An arginine stands out on one helix of the target, a long, positively charged side chain among leucines, valines and alanines. The target is a DUF3572 family protein from Sphingosinicellaceae, possibly a single domain of it, and the binder is a nanobody of 119 residues.

Target sequence: MGQGGHERTAPPAEGAANEAWDVLMLRALAVIVAEEHLRSRFLALTGYTPHDLVARAGRPDLRHAVADFLAGHEPDLRFVAARLGLEPRRLCAPC

Starting nanobody: QVKLQESGGGLVQPGESLTLSCAVSVRLPNILLSGWYRQAPGKQREMVASISSEGTTKYLDSVKGRFTVSRDNTKNTVKLQMNSLKPEDTAIYYCNAVGTYDGILGEYWGQGTQVTVSS

The two are predicted to dock like this:
């Protein structure tokens, strides 16, 4: 028996097919920051300050924080994925 | 506001070179990632080259050794040197940047420039 549909290529969304995870997390952070309600929840959950979003945006710890944020709340994951034109799984494999 | 403007596209013969430039209309004090994407008719958009704030570059496998992404001294311009062009490089090329402006992280795209390599 072959593997199920989870491993099949989904129809492409507007994003680039070859984008690396670190690029996607940075682009996702830009979406989160742009939406006031997501930005507020992100800061509250992670403990970062608004200054950190400017000063630390390119750091690995912030990319991991984005991944954890998206994995922890499906409506936010779906919102960010839609804005990037991607399937939610591209931003959160265990989802 | 922030605008990205591509230039340098055009029609060339196989084996020739082009340099694409992307000018940013205002200085972004903290560009974290910039680069080039391309899309041919009927194909998915693909990332061609990126350059990080630390100078780390990444390339699409099919362009490695032929294309070079760089940032100029002012960091207001990102360039893509395209050598040994092939018909399969024909596409609209888009400049992209992720950075901060007025204390807010954002993503910005140019409108695209056509590159056509005749067969």
């Amino acid at each position: 028996m072959g593997q199920g549909g989870h491993e099949r290529t989904a129809p492409p969304a507007e994003g680039a097919a070859n984008e690396a995870w670190d690029v996607l997390m940075l682009r996702a952070l830009a979406v989160i920051v742009a939406e006031e309600h997501l930005r507020s929840r992100f800061l509250a959950l992670t403990g970062y300050t608004p200054h950190d979003l400017v000063a630390r945006a390119g750091r690995p710890d912030l990319r991991h924080a984005v991944a954890d944020f998206l994995a922890g709340h499906e409506p936010d994951l779906r919102f960010v994925a839609a804005r990037l034109g991607l399937e939610p799984r591209r931003l959160c494999a265990p989802c | 506001q922030v605008k990205l403007q591509e230039s340098g596209g055009g029609l060339v013969q196989p084996g020739e070179s082009l340099t694409l430039s992307c000018a940013v209309s205002v200085r972004l004090p903290n560009i974290l990632l910039s680069g080039w994407y391309r899309q041919a008719p009927g194909k998915q958009r693909e990332m061609v080259a990126s350059i990080s704030s630390e100078g780390t570059t990444k390339y699409l496998d099919s362009v490695k050794g032929r294309f070079t992404v760089s940032r100029d001294n002012t960091k207001n311009t990102v360039k893509l040197q395209m050598n040994s062009l092939k018909p399969e490089d024909t596409a609209i090329y888009y400049c992209n940047a992720v950075g901060t402006y007025d204390g807010i992280l954002g993503e910005y795209w140019g409108q695209g420039t056509q590159v056509t390599v005749s067969s």

Numbering runs sequentially along each chain, without an antibody numbering scheme. All structures and binding outcomes here are computed, not measured.

In the starting model, the target's arginine, Arg27, forms a salt bridge with the binder's Glu107, and the target's Asp22 forms another with Lys58. The binder's Leu32 and Leu33 in CDR1, together with Val98, Thr100 and Leu105 in CDR3, cover a nonpolar surface running from the target's Val23 and Leu26 to Val54 and Ala57. Framework residues Tyr37 and Met47 hydrogen-bond to a target loop at Glu19 and Asn18. Each candidate makes one or two swaps in the current lead, the best design so far, and is compared with it.

## Candidate 1: Asn30→Gly

Against the starting design, the Asn30→Gly variant ties on predicted affinity. This CDR1 position makes no lasting contact with the target as either residue, so removing the side chain probably takes nothing from the interface. The starting design remains the current lead.

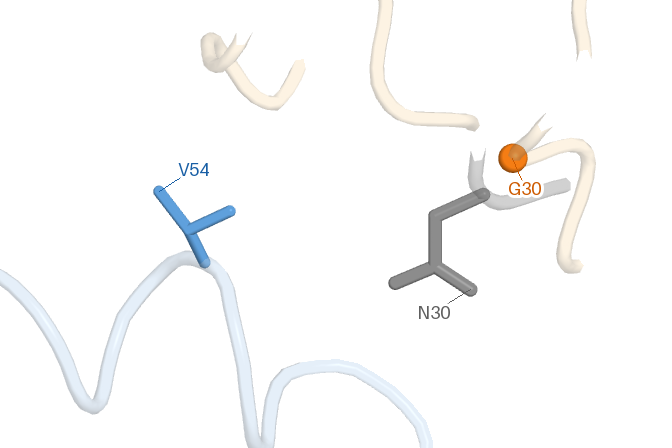
Asn30→Gly near the target's Val54, with the old side chain in gray, the new one in orange and target residues in blue. Each close-up shows one of several predicted models, with close polar atoms joined by dashes; the text follows the consensus of the predictions, so the two can differ.

## Candidate 2: Leu33→Ala and Gly103→Pro

With Leu33→Ala and Gly103→Pro installed, the nanobody is expected to prove an equivalent binder. Leu33 rests against the target's Val23 and Leu26, which the shorter alanine only grazes. In CDR3, Pro103 loses the glycine's faint contact with Val54.

The binder also settles differently, bringing its Val98 against the target's Arg27 and its Ile104 against Val33 and Leu53. These gains may offset the losses. Neither swap is kept.

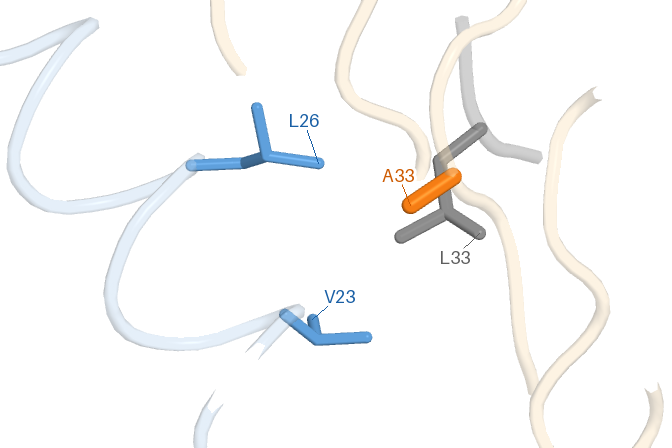
Leu33→Ala beside the target's Val23 and Leu26.

## Candidate 3: Thr100→Ile and Leu105→Ile

For Thr100→Ile with Leu105→Ile, predicted binding is about unchanged. Position 100 lies against the target's Val54 either way. Leu105 covers the target's Leu29, Ala30, Val33 and Ala57, whereas Ile105, in a shifted pose, keeps the first two and trades the others for Leu53. One branched hydrocarbon seems able to stand in for another on this patch. The current lead stays.

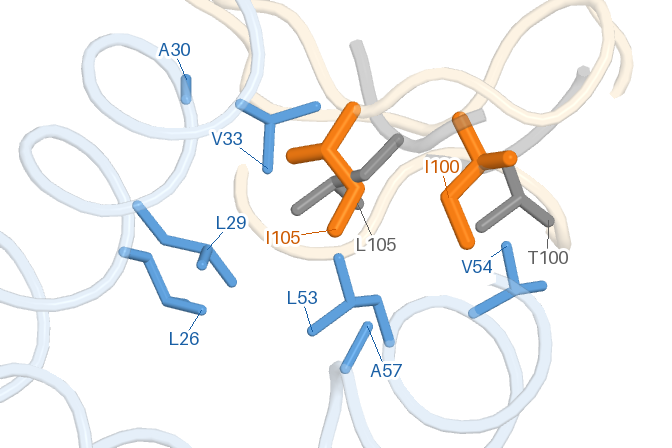
Leu105→Ile and Thr100→Ile with the target's Leu29, Ala30, Val33, Leu53, Val54 and Ala57.

## Candidate 4: Glu107→Val

The computed consequence of Glu107→Val for complex formation is a large loss. Glu107 lies along the target's Arg27 and pairs with its charge, while valine is shorter and cannot form a salt bridge. The variant yields no reliable model of the complex, so its contacts are unknown, but the result suggests that Arg27 needs an acidic partner. Glu107 is retained.

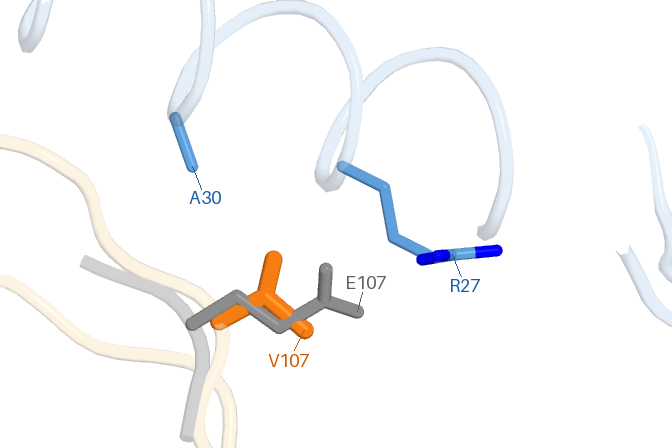
Glu107→Val near the target's Arg27 and Ala30, with the variant laid onto the earlier design's pose.

## Candidate 5: Leu32→Tyr and Thr100→Ser

With Leu32→Tyr and Thr100→Ser, the predicted affinity for the target rises. Leu32 offers only nonpolar contact, with the target's Leu26 and Ala57. As the binder repositions, Tyr32 keeps Ala57 and adds a hydrogen bond to the backbone of Val54. Ser100 only brushes Val54, where threonine sat firmly.

Tyrosine combines a broad ring with a hydroxyl that can reach exposed backbone, a plausible source of the gain, although the two swaps are not separated. Both enter the current lead.

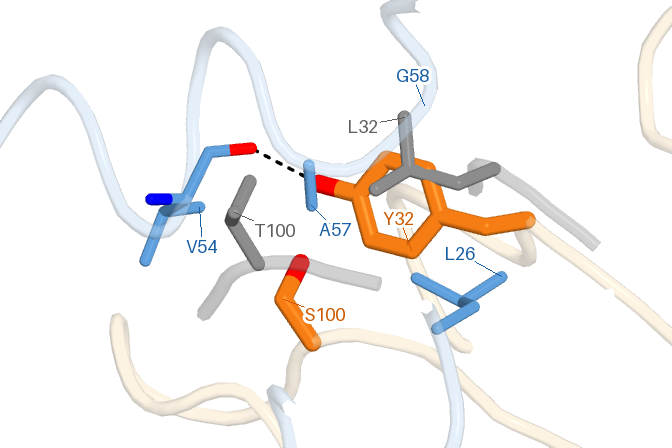
Leu32→Tyr and Thr100→Ser with the target's Leu26, Val54, Ala57 and Gly58.

## Candidate 6: Tyr32→Val and Gly106→Ser

Following Tyr32→Val and Gly106→Ser, the modelled complex shows impaired binding. Val32 still meets the target's Ala57 but cannot make the hydrogen bond to Val54, and the binder's Val98 loses its contact with Leu26. Position 106 skims the target's Ala30 before and after. The visible losses point toward the missing tyrosine, though the serine may contribute. Both swaps are dropped.

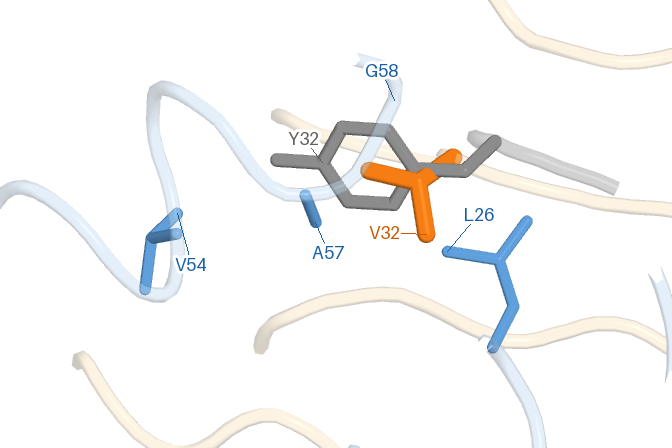
Tyr32→Val with the target's Leu26, Val54, Ala57 and Gly58.

## Candidate 7: Gly103→Thr and Tyr108→Arg

Against the current lead, the variant with Gly103→Thr and Tyr108→Arg loses heavily on predicted affinity. In the lead, these CDR3 residues have only glancing contacts, Gly103 with the target's Val54 and Tyr108 with His6. The variant cannot be placed on the target with confidence, and such slight contacts do not explain why. The current lead stays.

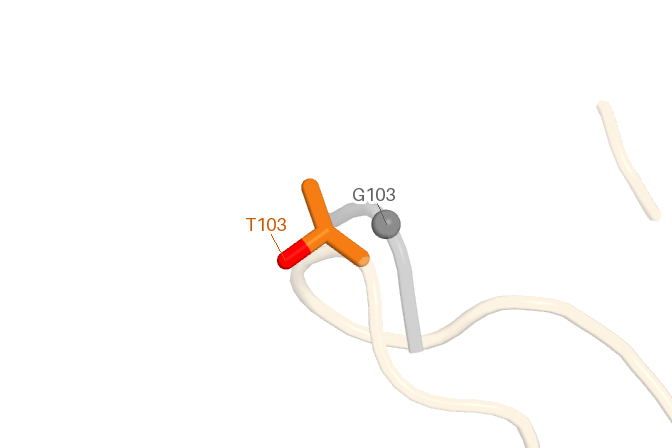
Gly103→Thr, with no target residue close enough to be drawn.

## Candidate 8: Lys58→Arg and Glu107→Asp

With Lys58→Arg and Glu107→Asp installed, the nanobody is predicted to be a far superior binder. In the current lead, Lys58 of CDR2 rests on the target's Ala20 and no longer bridges to Asp22. Arg58 restores that salt bridge, perhaps helped by its broad guanidinium group, which can donate several hydrogen bonds. Asp107 keeps the bridge to Arg27 with a shorter side chain.

The framework contacts change too. The binder's Tyr37 gains a hydrogen bond to Arg27, and Gln44 and Arg45 meet the target's Ala17 and Pro12. Meanwhile the binder's Leu33, Met47 and Leu60 lose contact with Leu26, Glu19 and Asn18, respectively. The credit belongs to the pair, and both swaps are carried forward.

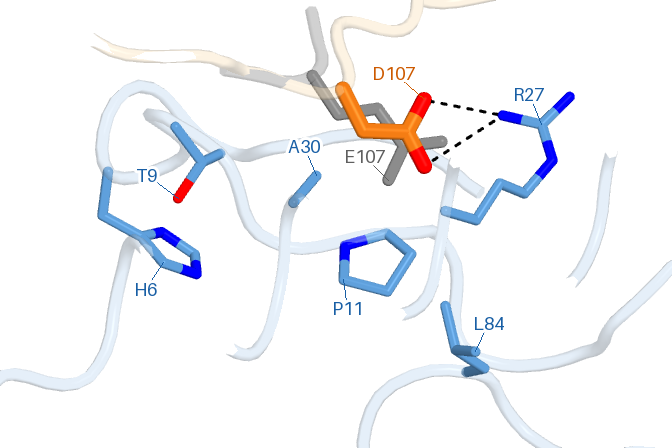
Glu107→Asp with the target's Arg27 and nearby His6, Thr9, Pro11, Ala30 and Leu84.

## Candidate 9: Ser100→Glu and Tyr108→Val

For Ser100→Glu with Tyr108→Val, predicted binding is weakened. Glu100 touches the target's Val54 as serine does, but puts a charge beside a nonpolar side chain. Tyr108, which now lies against the target's Arg8, gives way to a valine with no stable contact. The binder's Gln44 and Trp109 also come away from Ala17 and Pro12. Either swap could be responsible, and neither is kept.

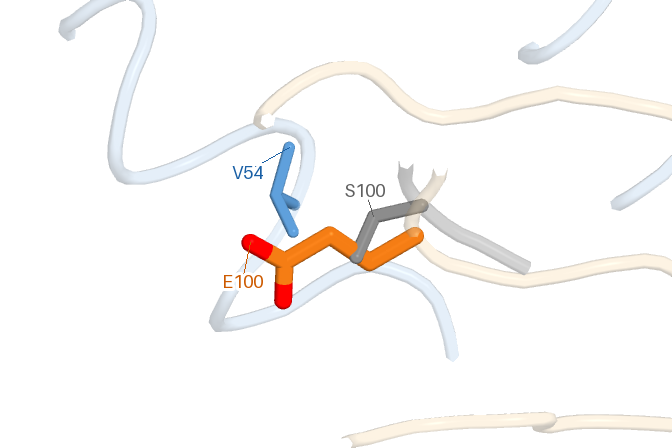
Ser100→Glu beside the target's Val54.

## Candidate 10: Arg58→Ala

The computed effect of Arg58→Ala on complex formation is a loss. The salt bridge to the target's Asp22 disappears, and alanine makes no lasting contact in its place. Because this swap is made alone, it is good evidence that the arginine side chain contributes in the model. Arg58 stays.

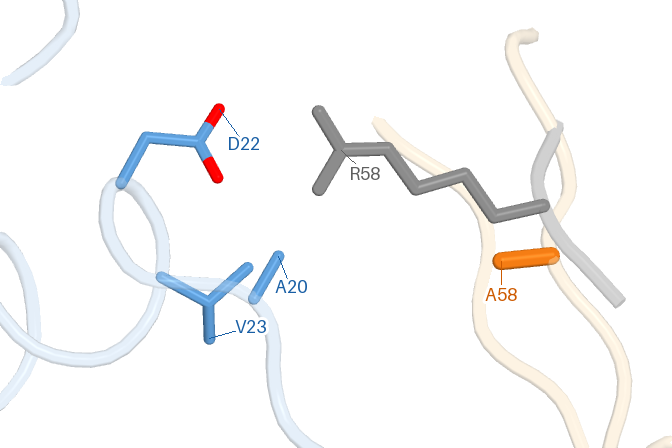
Arg58→Ala near the target's Ala20, Asp22 and Val23.

## Candidate 11: Arg58→Tyr

With Arg58→Tyr, the predicted affinity falls sharply. Tyrosine also gives up the bridge to the target's Asp22 and finds no steady partner. This time the binder moves, and its Tyr37 and Asn96 lose their hydrogen bonds to Arg27. New contacts, from the binder's Leu33 to Leu26 and from Met47 to Glu19 and Val23, appear not to compensate.

Disturbing both charged sites may be why tyrosine fares worse than alanine. The current lead is unchanged.

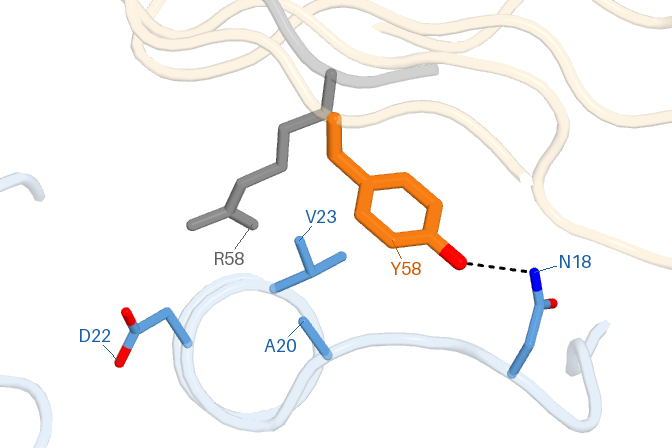
Arg58→Tyr near the target's Asn18, Ala20, Asp22 and Val23.

## Candidate 12: Leu33→Phe

Following Leu33→Phe, the modelled complex shows improved binding. Both residues lie against the target's Val23, and the neighbouring Tyr32 of the binder now also reaches Leu26. The larger ring probably helps CDR1 fit more snugly over this nonpolar face of the helix. Phe33 joins the current lead.

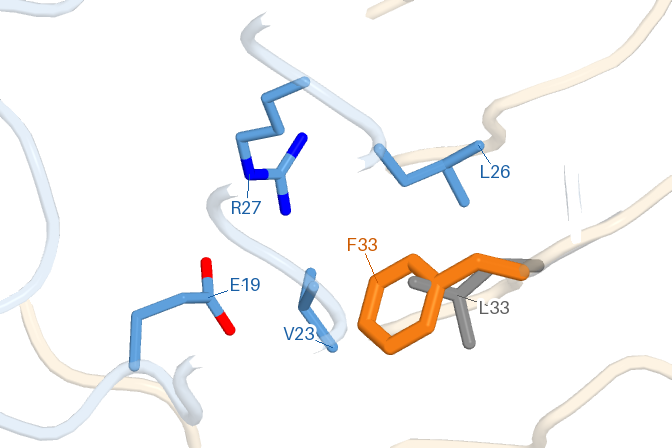
Leu33→Phe with the target's Glu19, Val23, Leu26 and Arg27.

## Candidate 13: Leu105→Asp

Against the current lead, the Leu105→Asp variant loses on predicted affinity by a wide margin. Leucine covers the target's Leu29, Ala30 and Ala57, whereas aspartate forms a salt bridge with Arg83 in an altered pose. The binder's Tyr32 moves onto Leu29, Ala30 and Leu53, giving up Leu26 and its hydrogen bond to Val54. Val98 also leaves Leu26.

Burying a charge is costly, which would explain why this patch accepts isoleucine but not aspartate. A new salt bridge need not be a gain if the rest of the interface is displaced. Leu105 is retained.

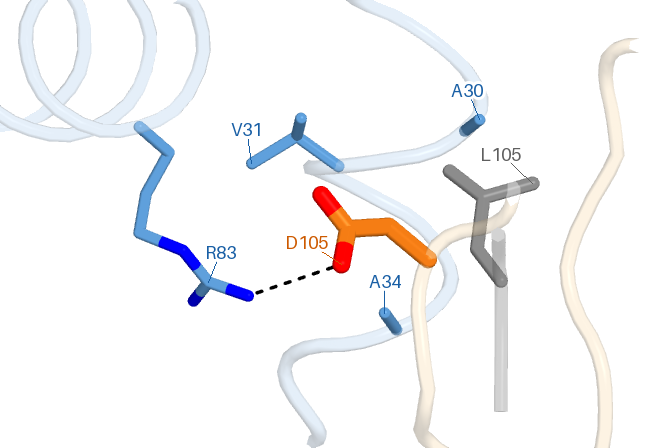
Leu105→Asp with the target's Ala30, Val31, Ala34 and Arg83, with the old binder laid onto the new pose.

## Candidate 14: Phe33→Glu and Asp107→His

With Phe33→Glu and Asp107→His installed, the nanobody is expected to be a far inferior binder. The first swap puts a charge where the ring met the target's Val23, and the second removes the acid paired with Arg27. No dependable complex emerges, so the blame cannot be divided, although the result echoes Glu107→Val. Both swaps are discarded.

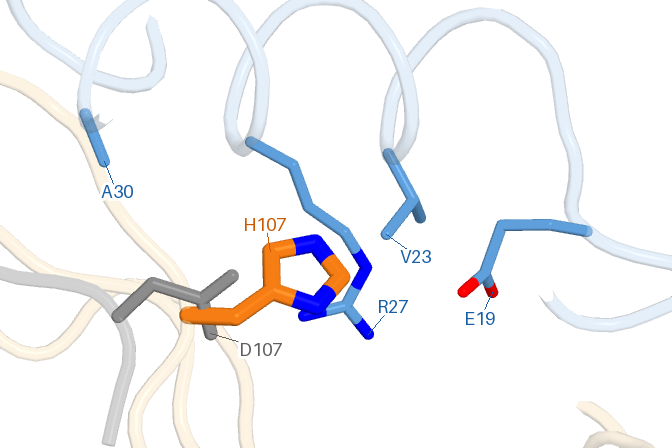
Asp107→His near the target's Glu19, Val23, Arg27 and Ala30, with the variant laid onto the earlier design's pose.

## Candidate 15: Ser100→Gln and Gly106→Arg

For Ser100→Gln with Gly106→Arg, the prediction is weaker binding. Gln100 makes fuller contact with the target's Val54 than serine does, and Arg106, like glycine, only grazes Ala30. These contacts do not account for the decline. Both candidates that replace Gly106 fare worse, but each carries a second swap, so a need for glycine is unproven. The current lead stays.

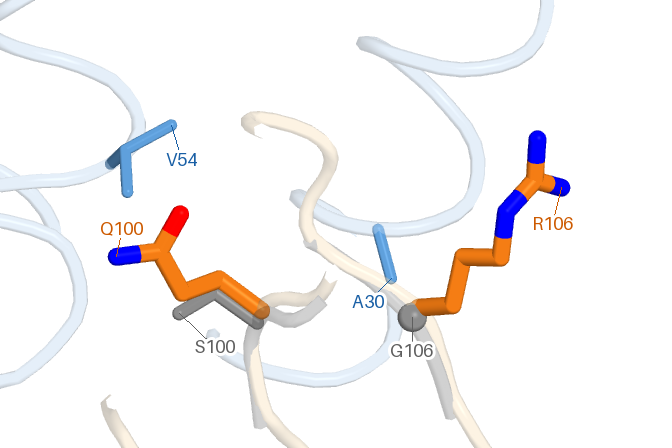
Ser100→Gln and Gly106→Arg beside the target's Val54 and Ala30.

## Candidate 16: Tyr32→Thr and Phe33→Pro

Together, Tyr32→Thr and Phe33→Pro bring a large computed loss in complex formation. The lead's two CDR1 rings cover the target's Val23, Leu26 and Ala57, and Tyr32 hydrogen-bonds to the backbone of Val54. The variant has no trustworthy placement on the target. Smaller side chains probably cannot span this surface, and proline may also distort the loop. Neither swap is kept.

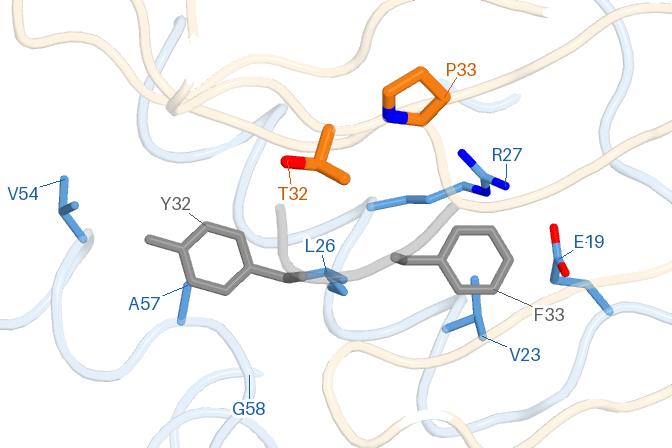
Tyr32→Thr and Phe33→Pro near the target's Val23, Leu26, Val54 and Ala57, with the variant laid onto the earlier design's pose.

## Candidate 17: Phe33→Tyr

With Phe33→Tyr, the predicted affinity stays about where it was. Either ring sits against the target's Val23, and the added hydroxyl gains no hydrogen bond, which suggests that the ring is the useful part. Phe33 is retained.

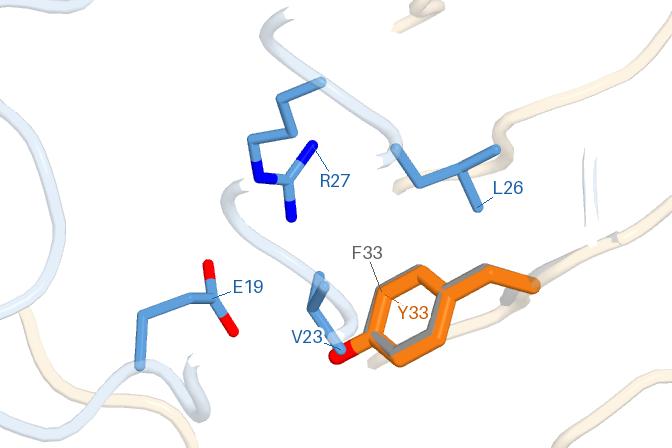
Phe33→Tyr with the target's Glu19, Val23, Leu26 and Arg27.

## What this target wants

The best design is candidate 12, which carries Leu32→Tyr, Leu33→Phe, Lys58→Arg, Thr100→Ser and Glu107→Asp. Its interface is modelled with confidence, and it is predicted to bind far better than the starting nanobody.

Final nanobody: QVKLQESGGGLVQPGESLTLSCAVSVRLPNIYFSGWYRQAPGKQREMVASISSEGTTRYLDSVKGRFTVSRDNTKNTVKLQMNSLKPEDTAIYYCNAVGSYDGILGDYWGQGTQVTVSS

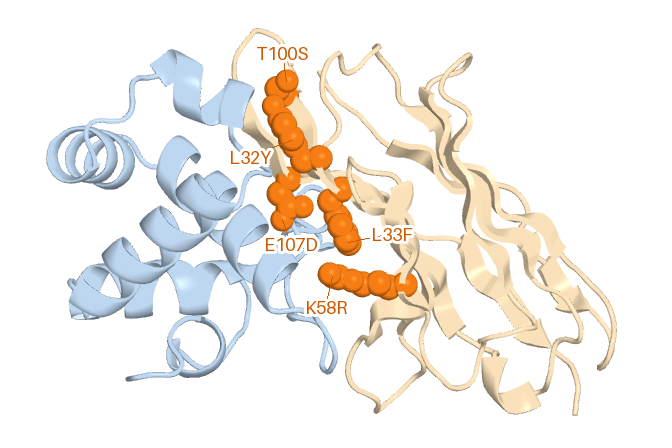
The whole final complex, with the target in pale blue, the binder in pale orange and the side chains that differ from the start as orange spheres.

The predictions favor a charged partner on the binder for each of two helical residues of the target. Arg27 takes an acid at position 107, aspartate in the best design, supported by hydrogen bonds from Tyr37 and Asn96. Asp22 takes arginine at position 58, where alanine and especially tyrosine do worse.

Over the nonpolar surface, they favor tyrosine at binder position 32, covering Leu26 and Ala57 while bonding to the backbone of Val54. Position 33 does best with phenylalanine or tyrosine against Val23, and position 105 with leucine, or probably isoleucine, against Leu29 and Ala30. The binder's Val98 adds contact with Leu26, and framework residues Tyr37, Gln44, Arg45, Met47 and Trp109 hold the target's loop between Pro12 and Glu19, though none of these is varied.

The clearest things to avoid are breaking either salt bridge and placing a charge at position 105. Paired swaps give weaker grounds for caution about shrinking Tyr32, putting charge or proline at 33, using long polar side chains at 100, and replacing Gly106 or Tyr108.